User: A tyrosine on a strand of cyanovirin, a protein from Pseudomonadota, lies beneath this helical minibinder. How do the two fit together?

Target: MSRFIPAGSYQKTASHINSNLYGKARRRDQSWIASGFNISSLSGGLVNYDGALQSENDSLPVTGFIPNGSYQQTTENIAVALTAYCQKRDGSWQWASLDITSYKQGDGDIANIDGELKIQK

Starting binder: DDEEKINKLSEDDKQLAYLIMGSVLGGSADIGPSFEELVKFFEKTAKTLQGKLPSKETVKAMVLYFKKYLRENQ

Folding the sequences together gives this model.
Amino acid sequence: MSRFIPAGSYQKTASHINSNLYGKARRRDQSWIASGFNISSLSGGLVNYDGALQSENDSLPVTGFIPNGSYQQTTENIAVALTAYCQKRDGSWQWASLDITSYKQGDGDIANIDGELKIQK
Amino acid sequence: DDEEKINKLSEDDKQLAYLIMGSVLGGSADIGPSFEELVKFFEKTAKTLQGKLPSKETVKAMVLYFKKYLRENQ
């Protein structure tokens, strides 16, 4: 399982599981722009290249689901969302989203409850 | 019209829409949830990532932007 995809029972009834990071990144000209990165397959950290978040080859230890990297010094309001296509009790599917910015493994199971992602303690 | 609504999106909102649509593009776009289901998904994801609830008008424009992207890149 990817470093930035949390474990949980939701995985049994979900597909297209992604984690996305977003924030306001500072450009070299000191302006700020919204920038994001799909961190689902990220194995290293992130760097802010003129407002664009990019992968960095260096492997650094992480806690939680926010990648390490120098981007944190020049990126404000960093947030991470877990998204997935989740099966509902009636057998149909819907897209669901969960804020995992502050989530750490051990904070409870992440479950698919009738097509919605929820943390259960 | 749809194009005018899309053009009123800020660059920040377009970047956010682009990020969210990436989560959907590899999936069931052709089986597709309804417009209303996409609006709900975009709204919740945008609220998480921006830290504030965007207007319904903005969210609908984001979904229209996504659908335009699909038409132009099929």

Advisor: That is target Tyr22, which meets binder Asp12, Leu16 and Leu19 from helix 2, Leu49 from helix 3 and loop residue Gln50. Both helices also reach target Trp95. All structures and binding changes here are computed, and none is confirmed by measurement. Each variant is compared with the reference, the best binder so far.

User: Does Thr45Asn + Thr48Arg reduce the binder's hold?

Advisor: In helix 3, Thr45 hydrogen-bonds to target Ser97, and Thr48 rests on target Ala81 and Asp99. The predicted hold is greatly reduced. No reliable pose emerges; arginine may be too bulky here, but either substitution could be responsible.

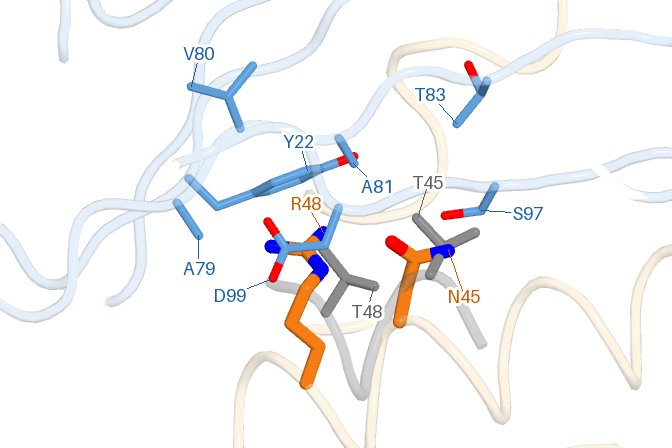
Thr45Asn + Thr48Arg near target Ala81, Ser97 and Asp99, with old side chains gray, new ones orange and target residues blue. Each close-up shows one of several predicted models, with close polar atoms joined by dashes; only those that persist from model to model count as bonds in the text.

User: Could Phe41Leu + Leu49Lys weaken the interaction?

Advisor: Phe41, in helix 3, contacts target Thr83, Trp95, Ala96 and Ser97, while Leu49 covers target Tyr22, Ala79, Val80 and Ala81. Severe weakening is predicted. The binder cannot be placed reliably, perhaps because lysine brings charge into a nonpolar patch.

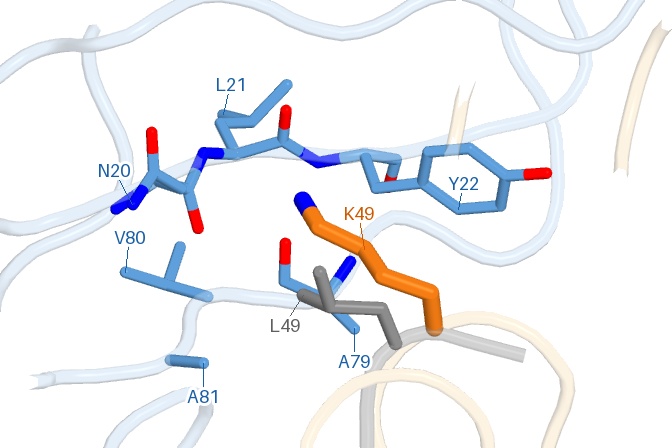
Leu49Lys, laid onto the earlier pose, near target Tyr22, Ala79 and Ala81.

User: If the binder carried Gln15Glu + Ile31Met, would binding get stronger?

Advisor: Gln15, in helix 2, grazes target Ala34, and loop residue Ile31 has no lasting contact. Binding is predicted to strengthen, so this becomes the reference. Glu15 lies against target Ala34 and Ser35 and hydrogen-bonds to the Gly36 backbone, while Met31 stays unengaged. A carboxylate suits a backbone amide, which may explain the gain, though neither substitution is isolated.

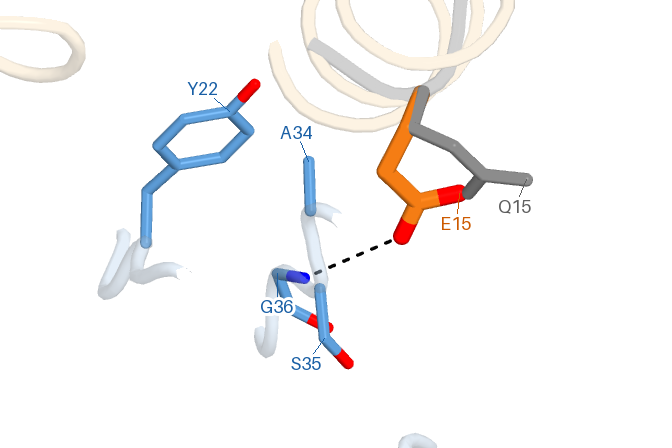
Gln15Glu beside target Ala34, Ser35 and Gly36.

User: With Leu19Met + Lys44Arg + Gln50Asp, should we expect improvement?

Advisor: Leu19 touches target Asn20, Tyr22, Gly36 and Phe37. Lys44, in helix 3, hydrogen-bonds to the target's Ser97 backbone, and Gln50 to its Tyr22. Expect a steep decline. Three contacting residues change together, and without a dependable pose the cause is unclear.

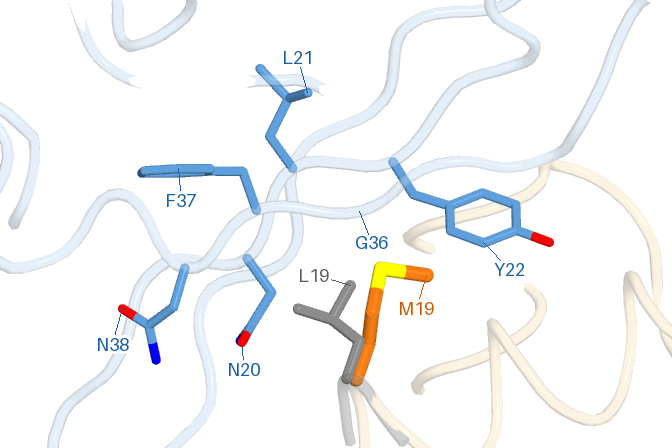
Leu19Met, laid onto the earlier pose, near target Asn20, Tyr22 and Phe37.

User: Does Leu19Ala + Gly26Glu + Gly27Ala + Glu37Gln loosen the hold?

Advisor: Leu19 sits against target Tyr22. Further along helix 2, the Gly26 backbone hydrogen-bonds to target His16, which Gly27 brushes; Glu37, in helix 3, has no steady partner. The modelled hold is far looser. The binder shifts, Ala19 meets target Ala34 and Ser35, and Gln37 reaches target Gln94 and Trp95. Binder Asp12 loses its hydrogen bonds and its salt bridge to target Lys24. Alanine may be too small to keep the helix seated.

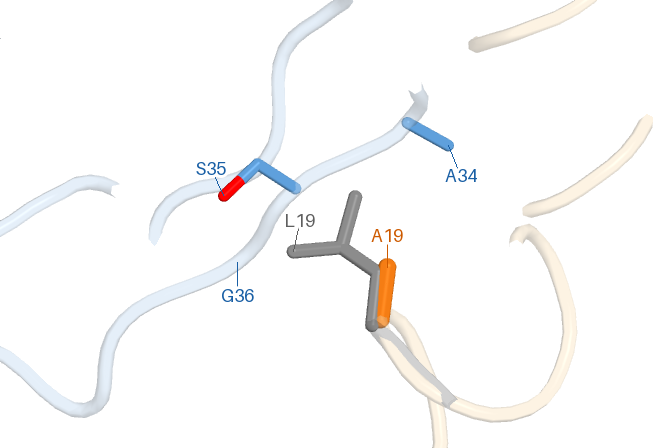
Leu19Ala near target Ala34 and Ser35, with the old binder laid onto the new pose.

User: Could Lys14Arg + Pro54Ala + Thr58Glu weaken the interaction?

Advisor: These sit in helix 2, a loop and helix 4, respectively, without steady target contacts. The interaction is predicted to strengthen, making this the reference. The new residues are also unengaged, but the pose shifts: binder Glu15 meets target Ile33, and binder Leu16 and Leu19 meet target Ala34. The contacts do not explain why.

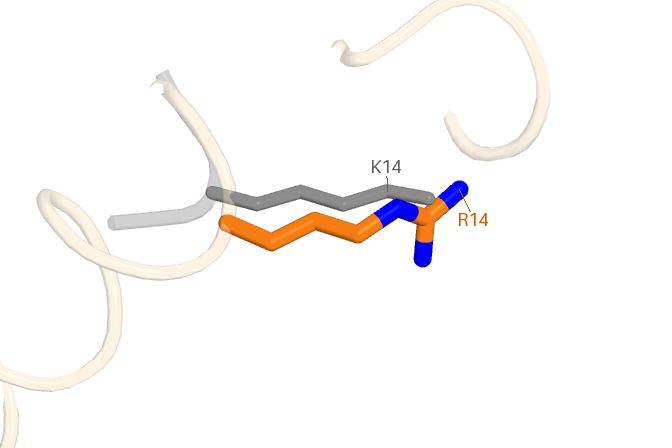
Lys14Arg, with the old binder laid onto the new pose and no target residue close enough to draw.

User: Would Phe41Tyr + Leu53Gln make binding stronger?

Advisor: Phe41 now rests on target Thr83 and Trp95, and loop residue Leu53 on target Tyr22, Gly23 and Asn77. Predicted binding weakens sharply instead. No convincing pose remains; both substitutions add polar groups, which may be costly to bury.

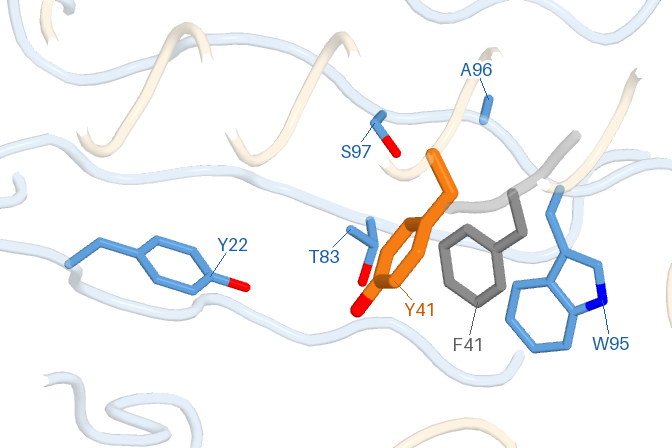
Phe41Tyr, laid onto the earlier pose, near target Thr83 and Trp95.

User: Should we expect Leu19Pro + Ser23Asp + Glu37Leu + Lys44Gln to improve the binder?

Advisor: Leu19 contacts target Tyr22, Ala34 and Ser35, and Glu37 skims target Tyr85. Ser23, in helix 2, hydrogen-bonds to target Asn20 and Tyr22, and Lys44 to the target's Trp95 backbone. Expect a large decline. Pro19 retains only target Tyr22, and Gln44 loses the backbone bond. Proline may also distort the middle of helix 2.

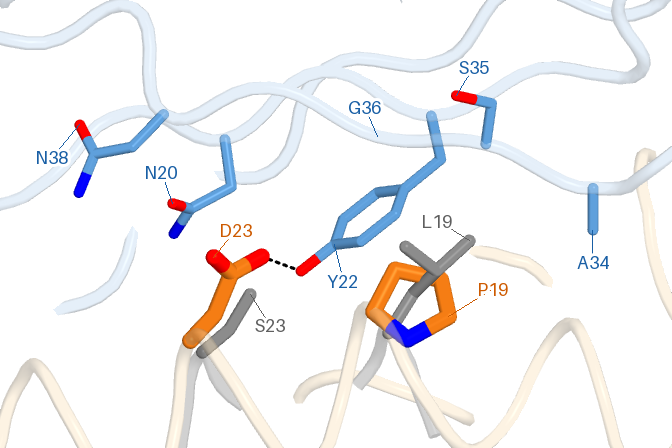
Leu19Pro + Ser23Asp near target Asn20, Tyr22 and Ala34.

User: Does Glu15Ile + Gly27Tyr + Phe41Ile + Thr45Asp reduce the hold?

Advisor: Glu15 touches target Ile33, and Gly27 grazes target His16, Asn18 and Trp95. Phe41 meets target Thr83 and Trp95, while Thr45 bonds to target Ser97. The computed hold is much reduced. With no trustworthy pose, the effects of added bulk and altered charge cannot be separated.

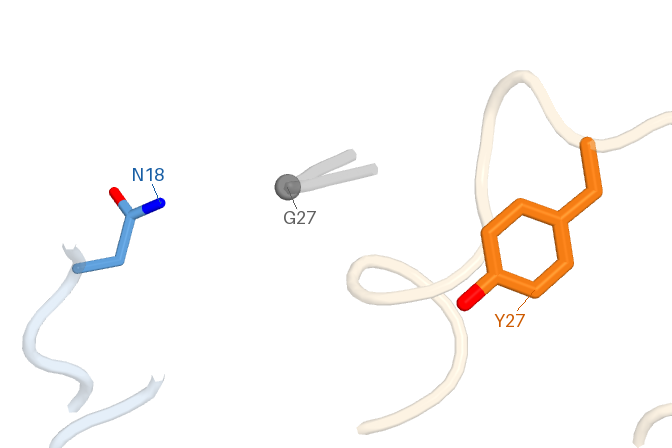
Gly27Tyr, laid onto the earlier pose, beside target Asn18.

User: Could Leu19Met + Leu49Phe weaken the interaction?

Advisor: Both leucines lean on target Tyr22, and substantial weakening is predicted. Met19 keeps that contact but trades target Ala34 and Ser35 for Gly36. Phe49 adds target Asn20, Ala79 and Ala81, yet binder Asp12 and Lys52 lose contacts. Shape probably matters here as well as hydrophobicity.

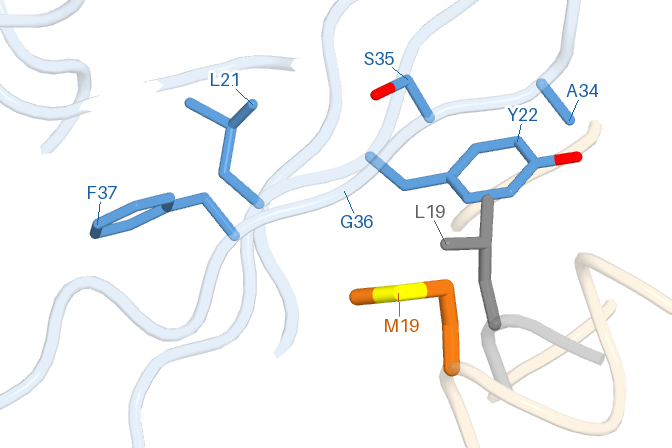
Leu19Met near target Tyr22, Ala34 and Gly36.

User: If the binder carried Ile20Val + Met31Ile + Phe41Met, would binding strengthen?

Advisor: Ile20, in helix 2, touches target Tyr22; Met31 now touches target His16 and Tyr85; Phe41 covers target Thr83 and Trp95. Predicted binding stays about the same, so the reference stands. Val20 nearly loses its contact, Ile31 keeps both partners, and Met41 meets target Tyr85 and Trp95. An aromatic ring seems dispensable at binder position 41.

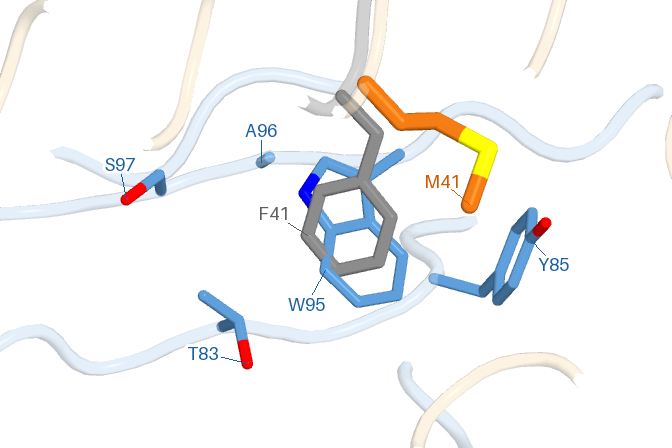
Phe41Met near target Thr83, Tyr85 and Trp95.

User: Should we expect improvement from Asp12Glu + Ile20Met + Phe41Tyr + Lys44Ile?

Advisor: Asp12 pairs with target Lys24 and bonds to the Ala34 backbone. Ile20 meets target Tyr22, while Phe41 and Lys44 engage target Trp95. Expect a major decline. Glu12 keeps the salt bridge and Tyr41 hydrogen-bonds to target Thr83, but positions 12 and 44 lose their bonds to the target backbone, and binder Leu19 leaves target Tyr22. Those losses may outweigh the gains.

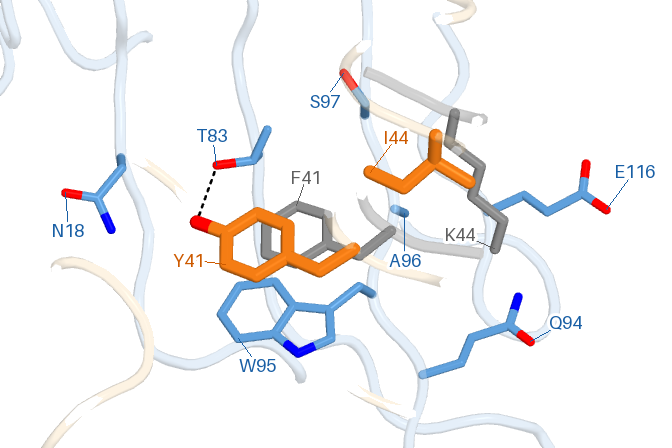
Phe41Tyr + Lys44Ile near target Thr83, Trp95 and Ser97.

User: Does Asp12Ser + Gly27Pro + Pro33Val + Phe41Ser reduce the hold?

Advisor: Asp12 holds target Lys24 and Ala34, Gly27 has only glancing contacts, loop residue Pro33 has no steady partner, and Phe41 covers target Thr83 and Trp95. The predicted hold becomes firmer, and this is the new reference. Ser12 gives up the salt bridge but keeps the bond to target Ala34 and adds Ile33. Pro27 meets target His16 and Trp95, Val33 meets target Tyr85, and the Ser41 backbone bonds to target Trp95. Binder Glu11 also pairs with target Arg27. Small serines may allow a closer fit while the nonpolar additions widen it, but the credit is shared.

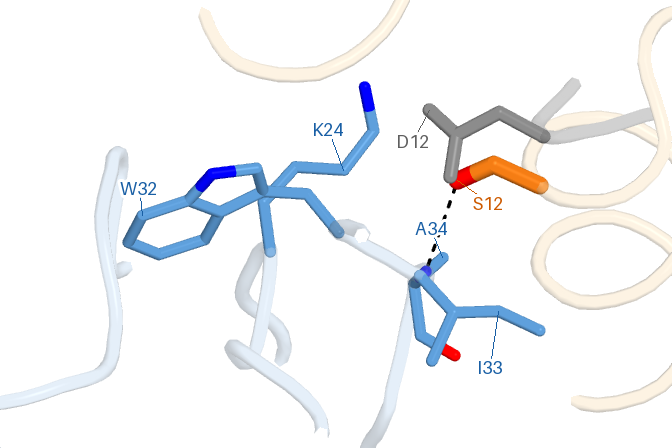
Asp12Ser near target Lys24, Ile33 and Ala34.

User: Could Ser23Phe + Val33Phe weaken the interaction?

Advisor: Ser23 hydrogen-bonds to target Tyr22, and Val33 touches target Tyr85. Weakening is predicted. Phe33 keeps its partner, while Phe23 spreads over target Asn20, Tyr22, Phe37 and Asn38. That packing apparently cannot compensate for the lost hydrogen bond and for binder Leu19 leaving target Tyr22.

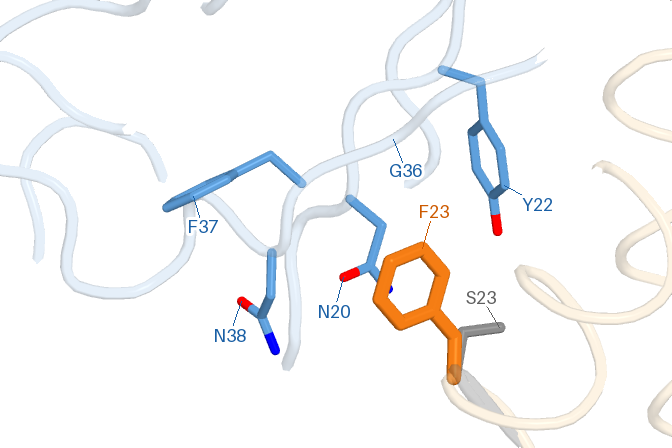
Ser23Phe near target Asn20, Tyr22 and Phe37.

User: Would binding get stronger with Glu15Asp + Leu49Pro?

Advisor: Glu15 lies against target Ile33, and Leu49 against target Tyr22. Modelled binding is far weaker instead, with no settled pose. Proline may disrupt helix 3, and the shorter aspartate may lack reach.

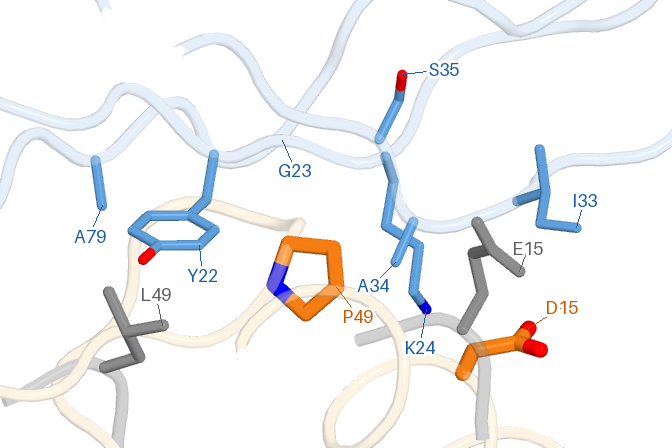
Glu15Asp + Leu49Pro, laid onto the earlier pose, near target Tyr22 and Ile33.

User: If we introduce Val24Ser + Ser28Leu + Leu49His + Leu53His, should the binder improve?

Advisor: In helix 2, Val24 touches target Trp95 and Ser28 hydrogen-bonds to target Tyr85; both leucines contact target Tyr22. Expect a severe decline. No reliable arrangement emerges, plausibly because nonpolar contacts turn polar and a bonding hydroxyl disappears.

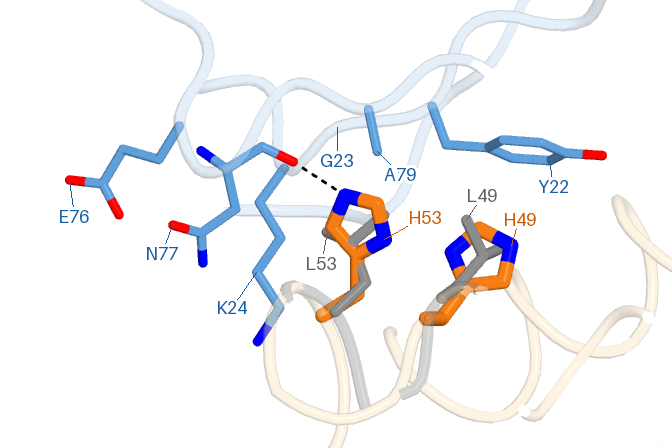
Leu49His + Leu53His near target Tyr22, Gly23 and Asn77.

User: Does Leu19Thr + Ser41Val loosen the hold?

Advisor: Leu19 spans target Tyr22, Ala34, Ser35 and Gly36, and the Ser41 backbone bonds to target Trp95. The predicted hold is much looser. Thr19 keeps only target Tyr22 and Gly36, while Val41 touches target Trp95 without the bond. Both new side chains branch near the backbone, which may fit these helices poorly.

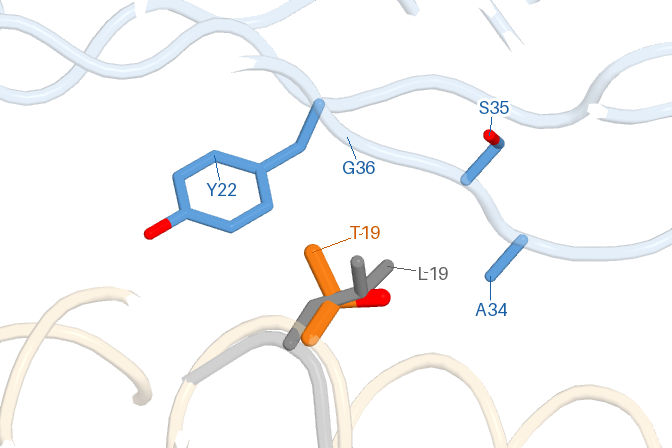
Leu19Thr near target Tyr22, Ala34, Ser35 and Gly36.

User: Could Leu16Asp + Ser23Ala + Leu49Phe weaken the interaction?

Advisor: Leu16 rests on target Ala34, while Ser23 and Leu49 engage target Tyr22. Considerable weakening is expected. The pose is uncertain, so buried charge, a missing hydrogen bond and crowding are only possible explanations.

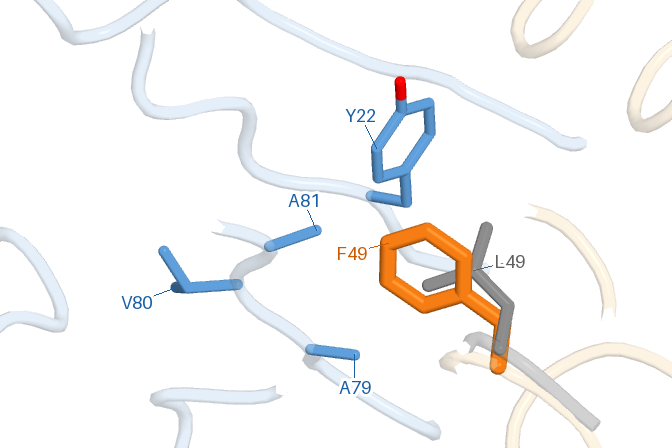
Leu49Phe near target Tyr22, Ala79 and Ala81.

User: Which design comes out best overall?

Advisor: The one combining Gln15Glu + Ile31Met, Lys14Arg + Pro54Ala + Thr58Glu, and Asp12Ser + Gly27Pro + Pro33Val + Phe41Ser. It is predicted to bind far better than the start, with a confidently modelled interface.

Final binder: DDEEKINKLSESDRELAYLIMGSVLGPSADMGVSFEELVKSFEKTAKTLQGKLASKEEVKAMVLYFKKYLRENQ

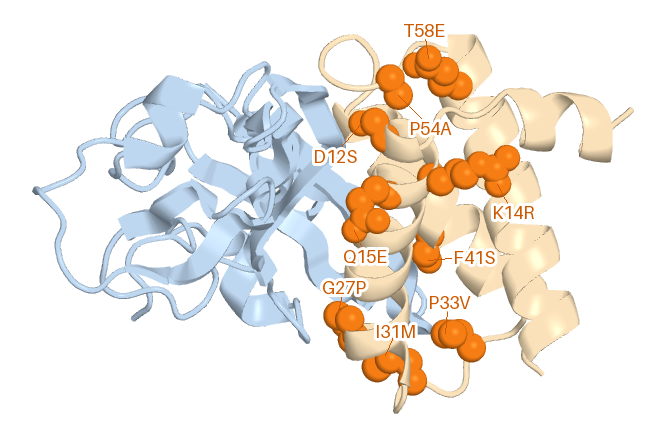
The whole final complex, with the target pale blue, the binder pale orange and side chains that differ from the start as orange spheres.

User: What does this target want from a binder?

Advisor: The predictions favor surrounding target Tyr22 with binder leucines 19, 49 and 53 and a hydrogen-bonding Ser23. Every variant replacing one of those leucines fares far worse, although always with other substitutions present.

Around target Trp95, they favor compact nonpolar Val24 and Pro27 on the binder, with hydrogen bonds from Ser41, Lys44 and Thr45. Target Tyr85 takes a hydrogen bond from binder Ser28 and nonpolar packing from Met31 and Val33. At the edges, binder Ser12 bonds to the target backbone, while binder Glu11 and Lys52 complement the charges of target Arg27 and Asp99.

They argue against charge, proline or altered shape at the contacting leucines, and against trading hydrogen bonds for bulk, since a side chain that touches more of the target can still belong to a binder predicted to be weaker.